The target is a YCII-related domain-containing protein from Fulvivirgaceae, possibly a single domain of it: MKEFITLAYPDGTHLGKLSTKEKQQHIDDVMAYLEDLDRQGKIKSAEPLADIGRQIIGKKGEITDGPFVETKETVAGFFHILAKDMEKAISIAKANPMFNLEEGGRLEVRPMGIINKI

The starting design is an 85-residue minibinder: GFLLDLLREAKREGMSHEEVMDRLRELMEEEGVPKLFAQKLKWTFSFLIKGDPSFYSYSEEDEESNEVAQILRALQEEWEEIKAQ

A model of the two together, with the target as the first chain:
């Protein structure tokens, strides 16, 4: 099994417009997704991320930090998944409940390095 | 329960997203919340903070009708059911 990180960039402009029932349903859908992957041994971790933070930019002798670049999407969460290959990782990613929302969003799937580093 | 207490504290103290999530983590540890339900609480609070402007406009006078409070009340009831098992 290979490791992949999936990075979720939902369209946040409409999250506040969901009804109470729709919010509850979306949360239930996320949990069902995580439980299904966990039962299959296909997920190592998943965490929501804050929409605020700092970035560190620079090179030798010239390192600065500051807020995120506000003109870009902010990653809202990650899913650290296990899959045989990229094709299977994409299949897992396509099932993410983010894609059940009317506004949807973007999800990146990136292979990770050697998982048994000591 | 502790979920509505956190909502009240967040409004009263003007807590940032990071502060709310840190406090949630502490409360879940104190309560002994199991892994899967802890995930549900983390995703719920993150979703509510980002997507619902009423999260910080909460008032105790409006608590019964507040959508955020309704969601957290339902989750608190679910936690009580889990504890009873």
């Amino acid at each position: 099994m290979k490791e992949f990180i999936t990075l979720a960039y939902p369209d946040g402009t409409h999250l506040g417009k969901l009804s109470t029932k729709e919010k509850q349903q979306h949360i239930d859908d996320v949990m069902a997704y995580l439980e299904d992957l966990d039962r299959q041994g296909k997920i190592k971790s998943a965490e929501p991320l804050a929409d605020i933070g700092r970035q560190i930019i620079g090179k030798k002798g010239e390192i600065t930090d500051g807020p995120f670049v506000e003109t870009k999407e902010t990653v809202a969460g990650f899913f650290h998944i296990l899959a045989k290959d990229m094709e299977k990782a994409i299949s897992i990613a396509k099932a993410n409940p983010m894609f059940n929302l009317e506004e949807g969003g973007r999800l990146e799937v990136r292979p990770m390095g050697i998982i048994n580093k000591i | 329960g502790f979920l509505l207490d956190l909502l009240r504290e967040a409004k009263r103290e003007g807590m940032s997203h990071e502060e709310v999530m840190d406090r949630l983590r502490e409360l879940m540890e104190e309560e002994g919340v199991p892994k899967l339900f802890a995930q549900k609480l983390k995703w719920t609070f993150s979703f509510l903070i980002k997507g619902d402007p009423s999260f910080y406009s909460y008032s105790e006078e409006d608590e019964e009708s507040n959508e955020v409070a309704q969601i957290l009340r339902a989750l608190q009831e679910e936690w009580e059911e889990i504890k009873a098992q």

The target's site combines a helical face, including L15, T20, K23, I27, D28, M31 and E35, with strands and a loop carrying A46 to D51 and A76 to F79. The binder meets it mainly through its third helix. All structures here are generated by computer, and the effects on binding are predicted from them rather than measured. Each mutant makes substitutions in the baseline, the best binder so far, and is compared with it.

## Mutant 1: G51R

Q: Binder G51 only grazes target G16. Does G51R represent an improvement in predicted binding?

A: No, it is neither better nor worse. R51 rests against target P10 and L15 and forms a backbone hydrogen bond with G16. Extra contacts alone are apparently not enough, and the baseline stays.

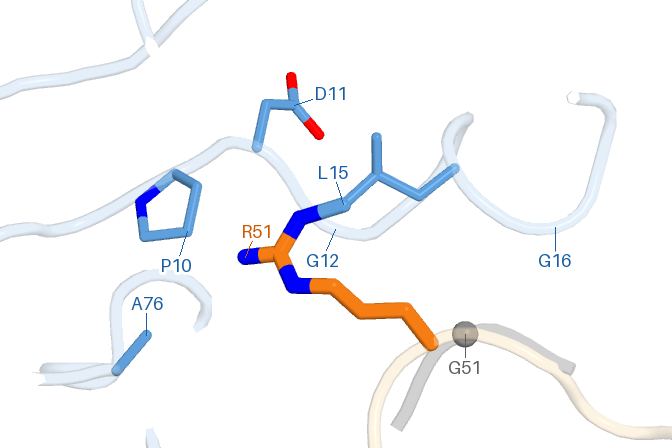
G51R, with the old side chain in gray, the new one in orange, and target residues including P10, L15 and G16 in blue. Here and below, any dashes link polar atoms that lie close in one sampled model; the text counts only contacts that most of the models share.

## Mutant 2: F47P

Q: Binder F47 nestles among target L15, L18, K23, H26 and I27. Is F47P predicted to be the better binder?

A: No, it is predicted worse. P47 reaches only target L15. Proline probably leaves the ring's space unfilled, and may also distort the helix.

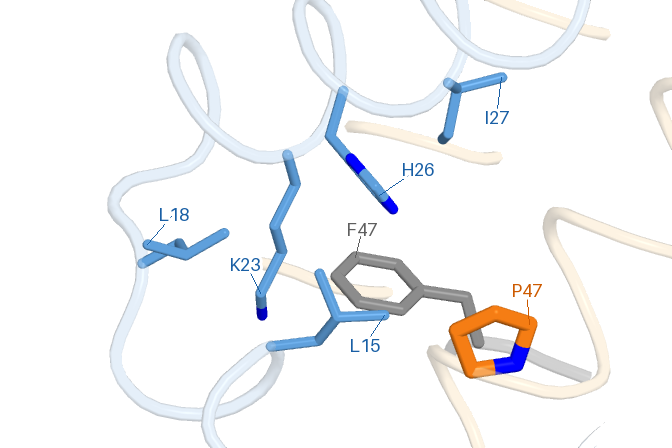
F47P beside target L15, L18, K23, H26 and I27.

## Mutant 3: E67Q

Q: On the binder's fourth helix, E67 hydrogen-bonds to target T20 and forms a salt bridge with K23. Can you tell me whether E67Q improves affinity?

A: No, predicted affinity is steady. Q67 touches target T20 and hydrogen-bonds to K23, which suggests that a neutral polar partner can stand in for the charge. The baseline keeps E67.

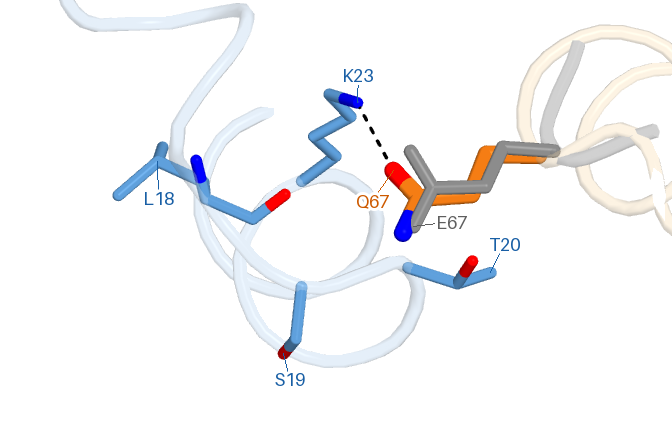
E67Q beside target T20 and K23.

## Mutant 4: L36R

Q: Binder L36, early in the third helix, leans on target E35. Does L36R improve modelled binding?

A: Yes, it is an improvement, and R36 enters the baseline. The arginine merely brushes target M31, so its contacts do not explain the gain. A positive charge may suit the surroundings of the target's acidic E35 better than leucine does.

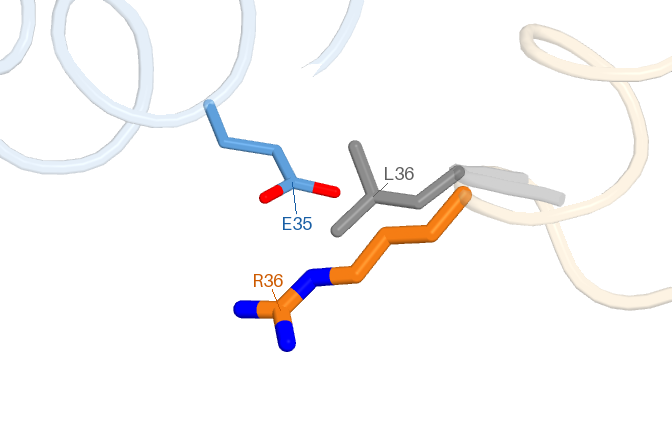
L36R beside target E35.

## Mutant 5: K35R and K42R

Q: In the binder's third helix, K35 has no lasting target contact, while K42 forms a salt bridge with target E47. Is K35R with K42R predicted to bind better?

A: No, it is predicted comparable, and neither substitution is kept. R35 still finds no steady partner, while R42 preserves the bridge and touches target P48. Both retain their charge, which probably explains the similar result.

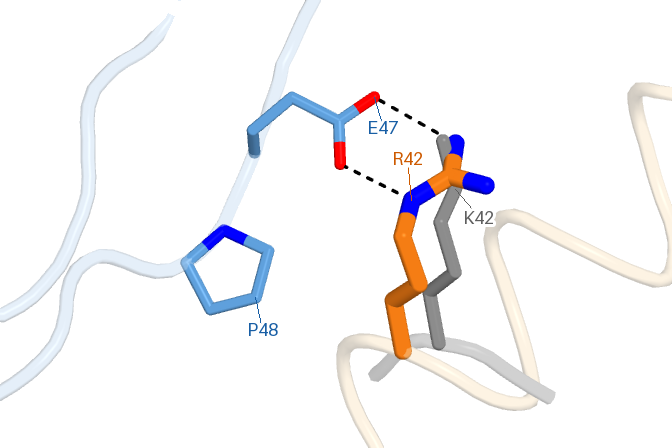
K42R beside target E47 and P48.

## Mutant 6: K42I

Q: Binder K42 pairs with target E47. Could you tell me whether K42I improves affinity?

A: No, computed affinity holds level, and K42 stays. I42 gives up the salt bridge and lies against target P48. The bridge may be dispensable, although contacts also shift elsewhere, including a new bridge from binder R36 to target D38 that could compensate.

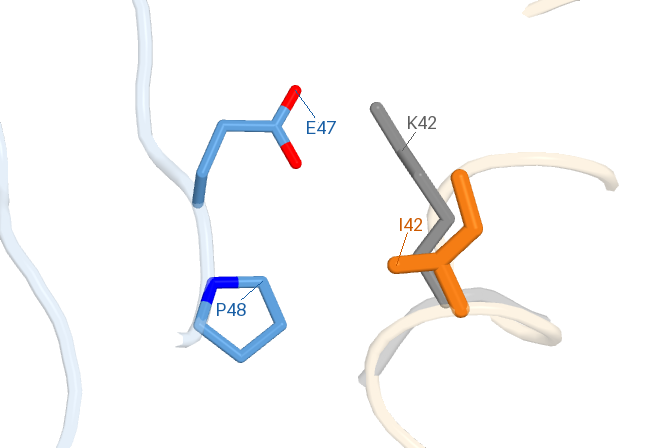
K42I beside target E47 and P48.

## Mutant 7: Q39L

Q: Binder Q39 touches target M31 and hydrogen-bonds to the backbone of A46. Does Q39L represent an improvement in binding?

A: No, the prediction is a regression. L39 contacts target L34 and A46, but its side chain cannot form a hydrogen bond. Nonpolar contact seems a poor substitute for that link to the target's strand.

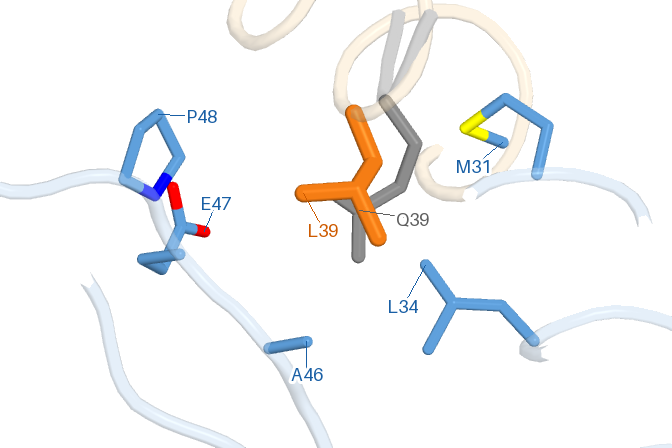
Q39L beside target M31, L34 and A46.

## Mutant 8: E67L

Q: Binder E67 sits against target T20 and pairs with K23. Is E67L predicted to be the better binder?

A: No, it is predicted worse. L67 retains only target T20, and the bridge from binder K40 to target D28 also disappears. Since glutamine is tolerated here, the likely problem is the loss of a polar partner for target K23.

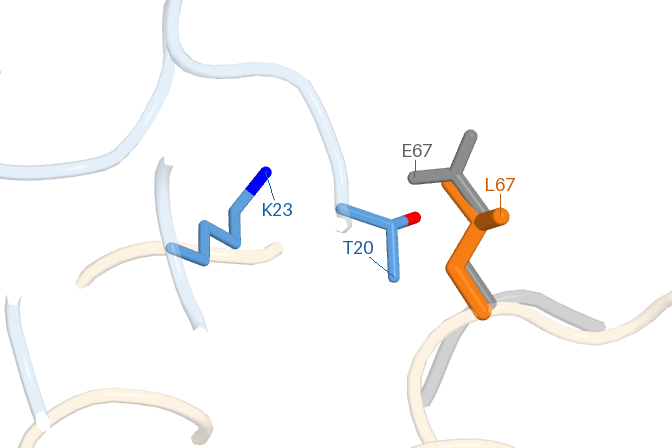
E67L beside target T20 and K23.

## Mutant 9: S16T and G51Y

Q: Binder S16, in a loop, makes no persistent target contact, and G51 in this baseline shares a backbone hydrogen bond with target G16. Can anyone say whether S16T with G51Y improves affinity?

A: Yes, predicted affinity improves greatly, and both join the baseline. T16 remains without a steady partner, Y51 lies against target G12 and L15, and binder W43 gains contact with target M31. The added packing is a plausible cause, but neither substitution is tested alone, so we cannot assign the credit.

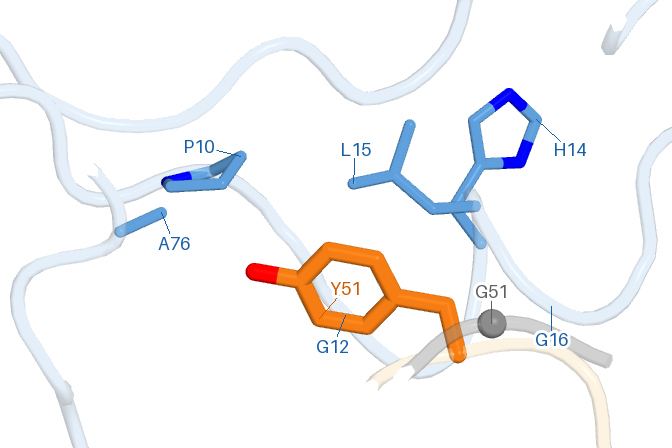
G51Y beside target P10, G12, L15 and G16.

## Mutant 10: H17F

Q: On the binder's second helix, H17 touches target A50. Does H17F represent an improvement in computed binding?

A: No, it is neither better nor worse, so H17 remains. F17 covers target L49 as well as A50, but binder Q39 loses its hydrogen bond to target A46. The gains and the loss may cancel.

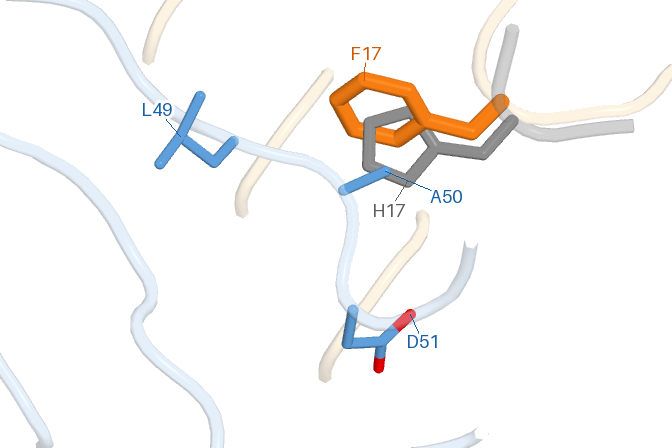
H17F beside target L49, A50 and D51.

## Mutant 11: Y51N

Q: Binder Y51 rests on target G12 and L15. Is Y51N predicted to be the better binder?

A: No, it is predicted comparable, and Y51 stays. N51 keeps target L15, while binder W43 and K50 pick up contacts around target A76. The aromatic ring thus appears unnecessary, a reason for caution in crediting it with the earlier gain.

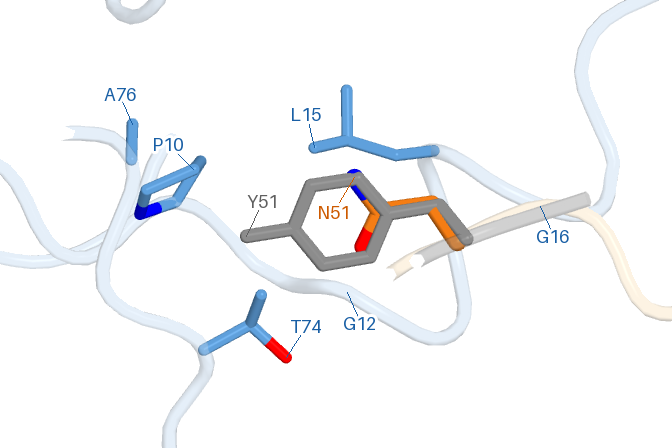
Y51N beside target G12, L15 and A76.

## Mutant 12: K40M

Q: Binder K40 forms a salt bridge with target D28 and lies along M31. Would you tell me whether K40M improves affinity?

A: No, predicted affinity drops. M40 still touches target M31 but cannot pair with D28. Methionine roughly mimics lysine's nonpolar stem, so the charged tip is probably what matters.

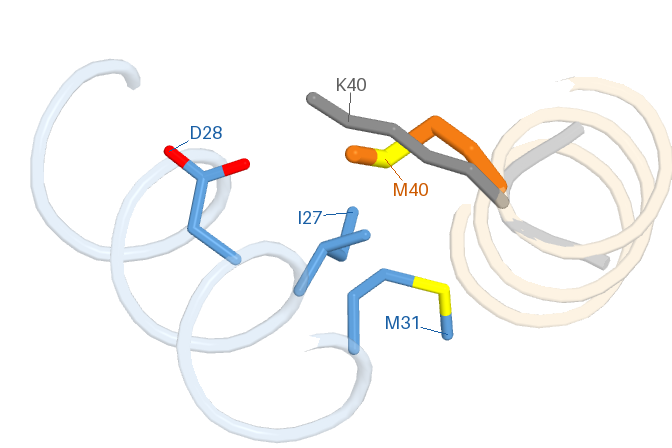
K40M beside target I27, D28 and M31.

## Mutant 13: E67L

Q: With T16 and Y51 now in the binder, E67 hydrogen-bonds to target T20 and pairs with K23. Does E67L improve binding on this baseline?

A: No, it is again a predicted regression. L67 scarcely reaches target T20 and makes neither polar interaction. The same result on two baselines strengthens the inference that this position needs a suitable polar group.

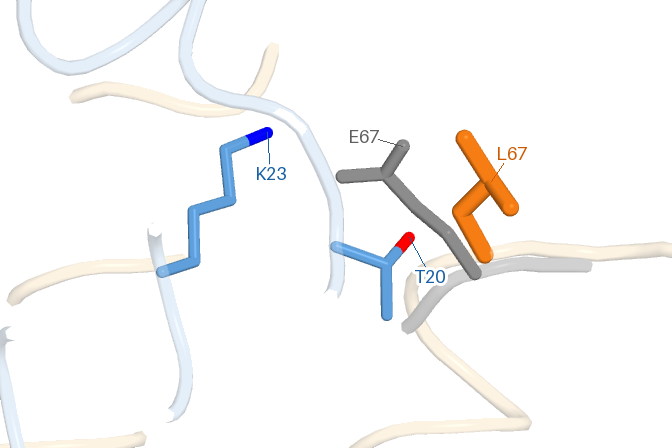
E67L beside target T20 and K23.

## Mutant 14: Q39L and F47A

Q: Binder Q39 hydrogen-bonds to the backbone of target A46, and F47 contacts target L15, K23, H26 and I27. Is Q39L with F47A predicted to bind better?

A: No, it is predicted worse. L39 touches target M31 without the hydrogen bond, and A47 holds no steady contact. Both losses could contribute, but Q39L alone is already unfavorable on an earlier baseline, so the cost of F47A is not isolated.

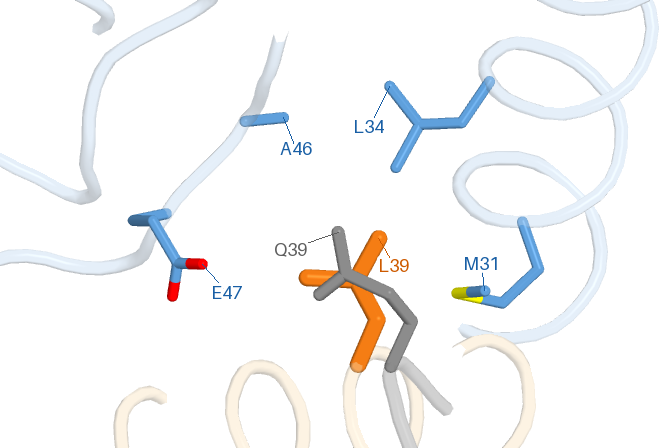
Q39L beside target M31, L34 and A46.

## Mutant 15: F47M and Y51R

Q: Binder F47 sits among target L15, K23, H26 and I27, and Y51 meets target G12 and L15. Can you tell me whether F47M with Y51R improves affinity?

A: No, computed affinity falls. M47 keeps only target K23 and I27, while binder R51 retains tyrosine's contacts and adds a salt bridge to target D51. Thinner packing at binder position 47 is a plausible cause, though this pair cannot separate the two effects.

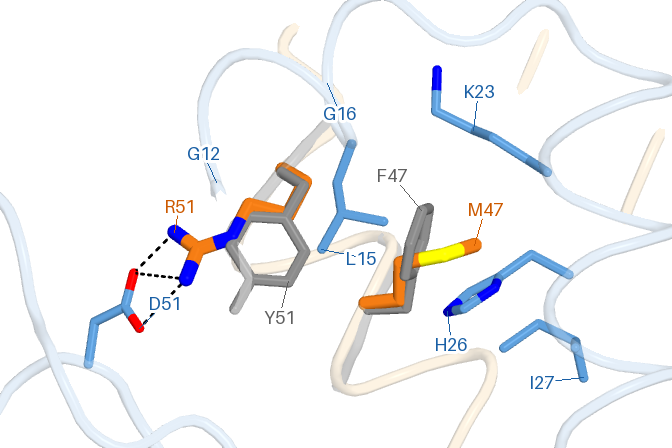
F47M and Y51R beside target G12, L15, K23, H26, I27 and D51.

## Mutant 16: E67Y

Q: Binder E67 makes its polar links to target T20 and K23. Does E67Y represent an improvement in binding?

A: No, the prediction is a large regression. Y67 presses against both target residues but forms neither the hydrogen bond nor the salt bridge. Its bulky ring probably cannot place a polar group where glutamate or glutamine can.

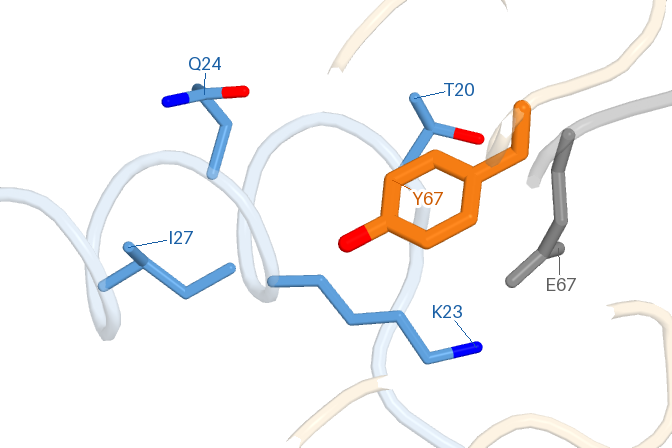
E67Y beside target T20, K23, Q24 and I27.

## What the target wants

The best design is mutant 9, which carries S16T, L36R and G51Y and is predicted to bind far better than the start: GFLLDLLREAKREGMTHEEVMDRLRELMEEEGVPKRFAQKLKWTFSFLIKYDPSFYSYSEEDEESNEVAQILRALQEEWEEIKAQ

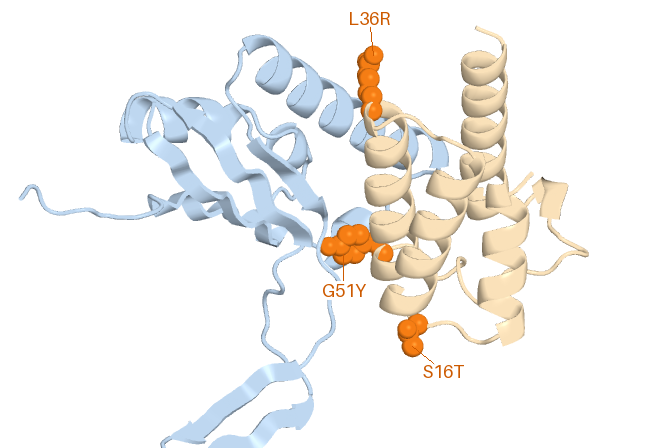
The whole final complex, with the target in pale blue, the binder in pale orange and the side chains that differ from the start as orange spheres.

This confidently modelled interface centers on two aromatic residues of the binder's third helix. W43, never substituted here, spans target V30, M31, L34, A46 to P48 and F79. F47 fits among target L15, K23, H26 and I27, and every mutant replacing it fares worse, although two of the three carry a second substitution.

Around that core, the predictions favor well-matched polar side chains: glutamine at 39 for the backbone of target A46, a positive charge at 40 for target D28, and glutamate or glutamine at 67 for target T20 and K23. They also favor arginine over leucine at 36, which pairs with target E35 in the final model. Binder K50 hydrogen-bonds to the backbone of target L49 and A76, but its importance is untested.

The predictions favor keeping binder T16 and Y51 together, with asparagine comparable at 51, and they tolerate the substitutions tried at 17 and 42. They argue against removing the ring at 47, and against trading the polar links at 39, 40 and 67 for packing alone.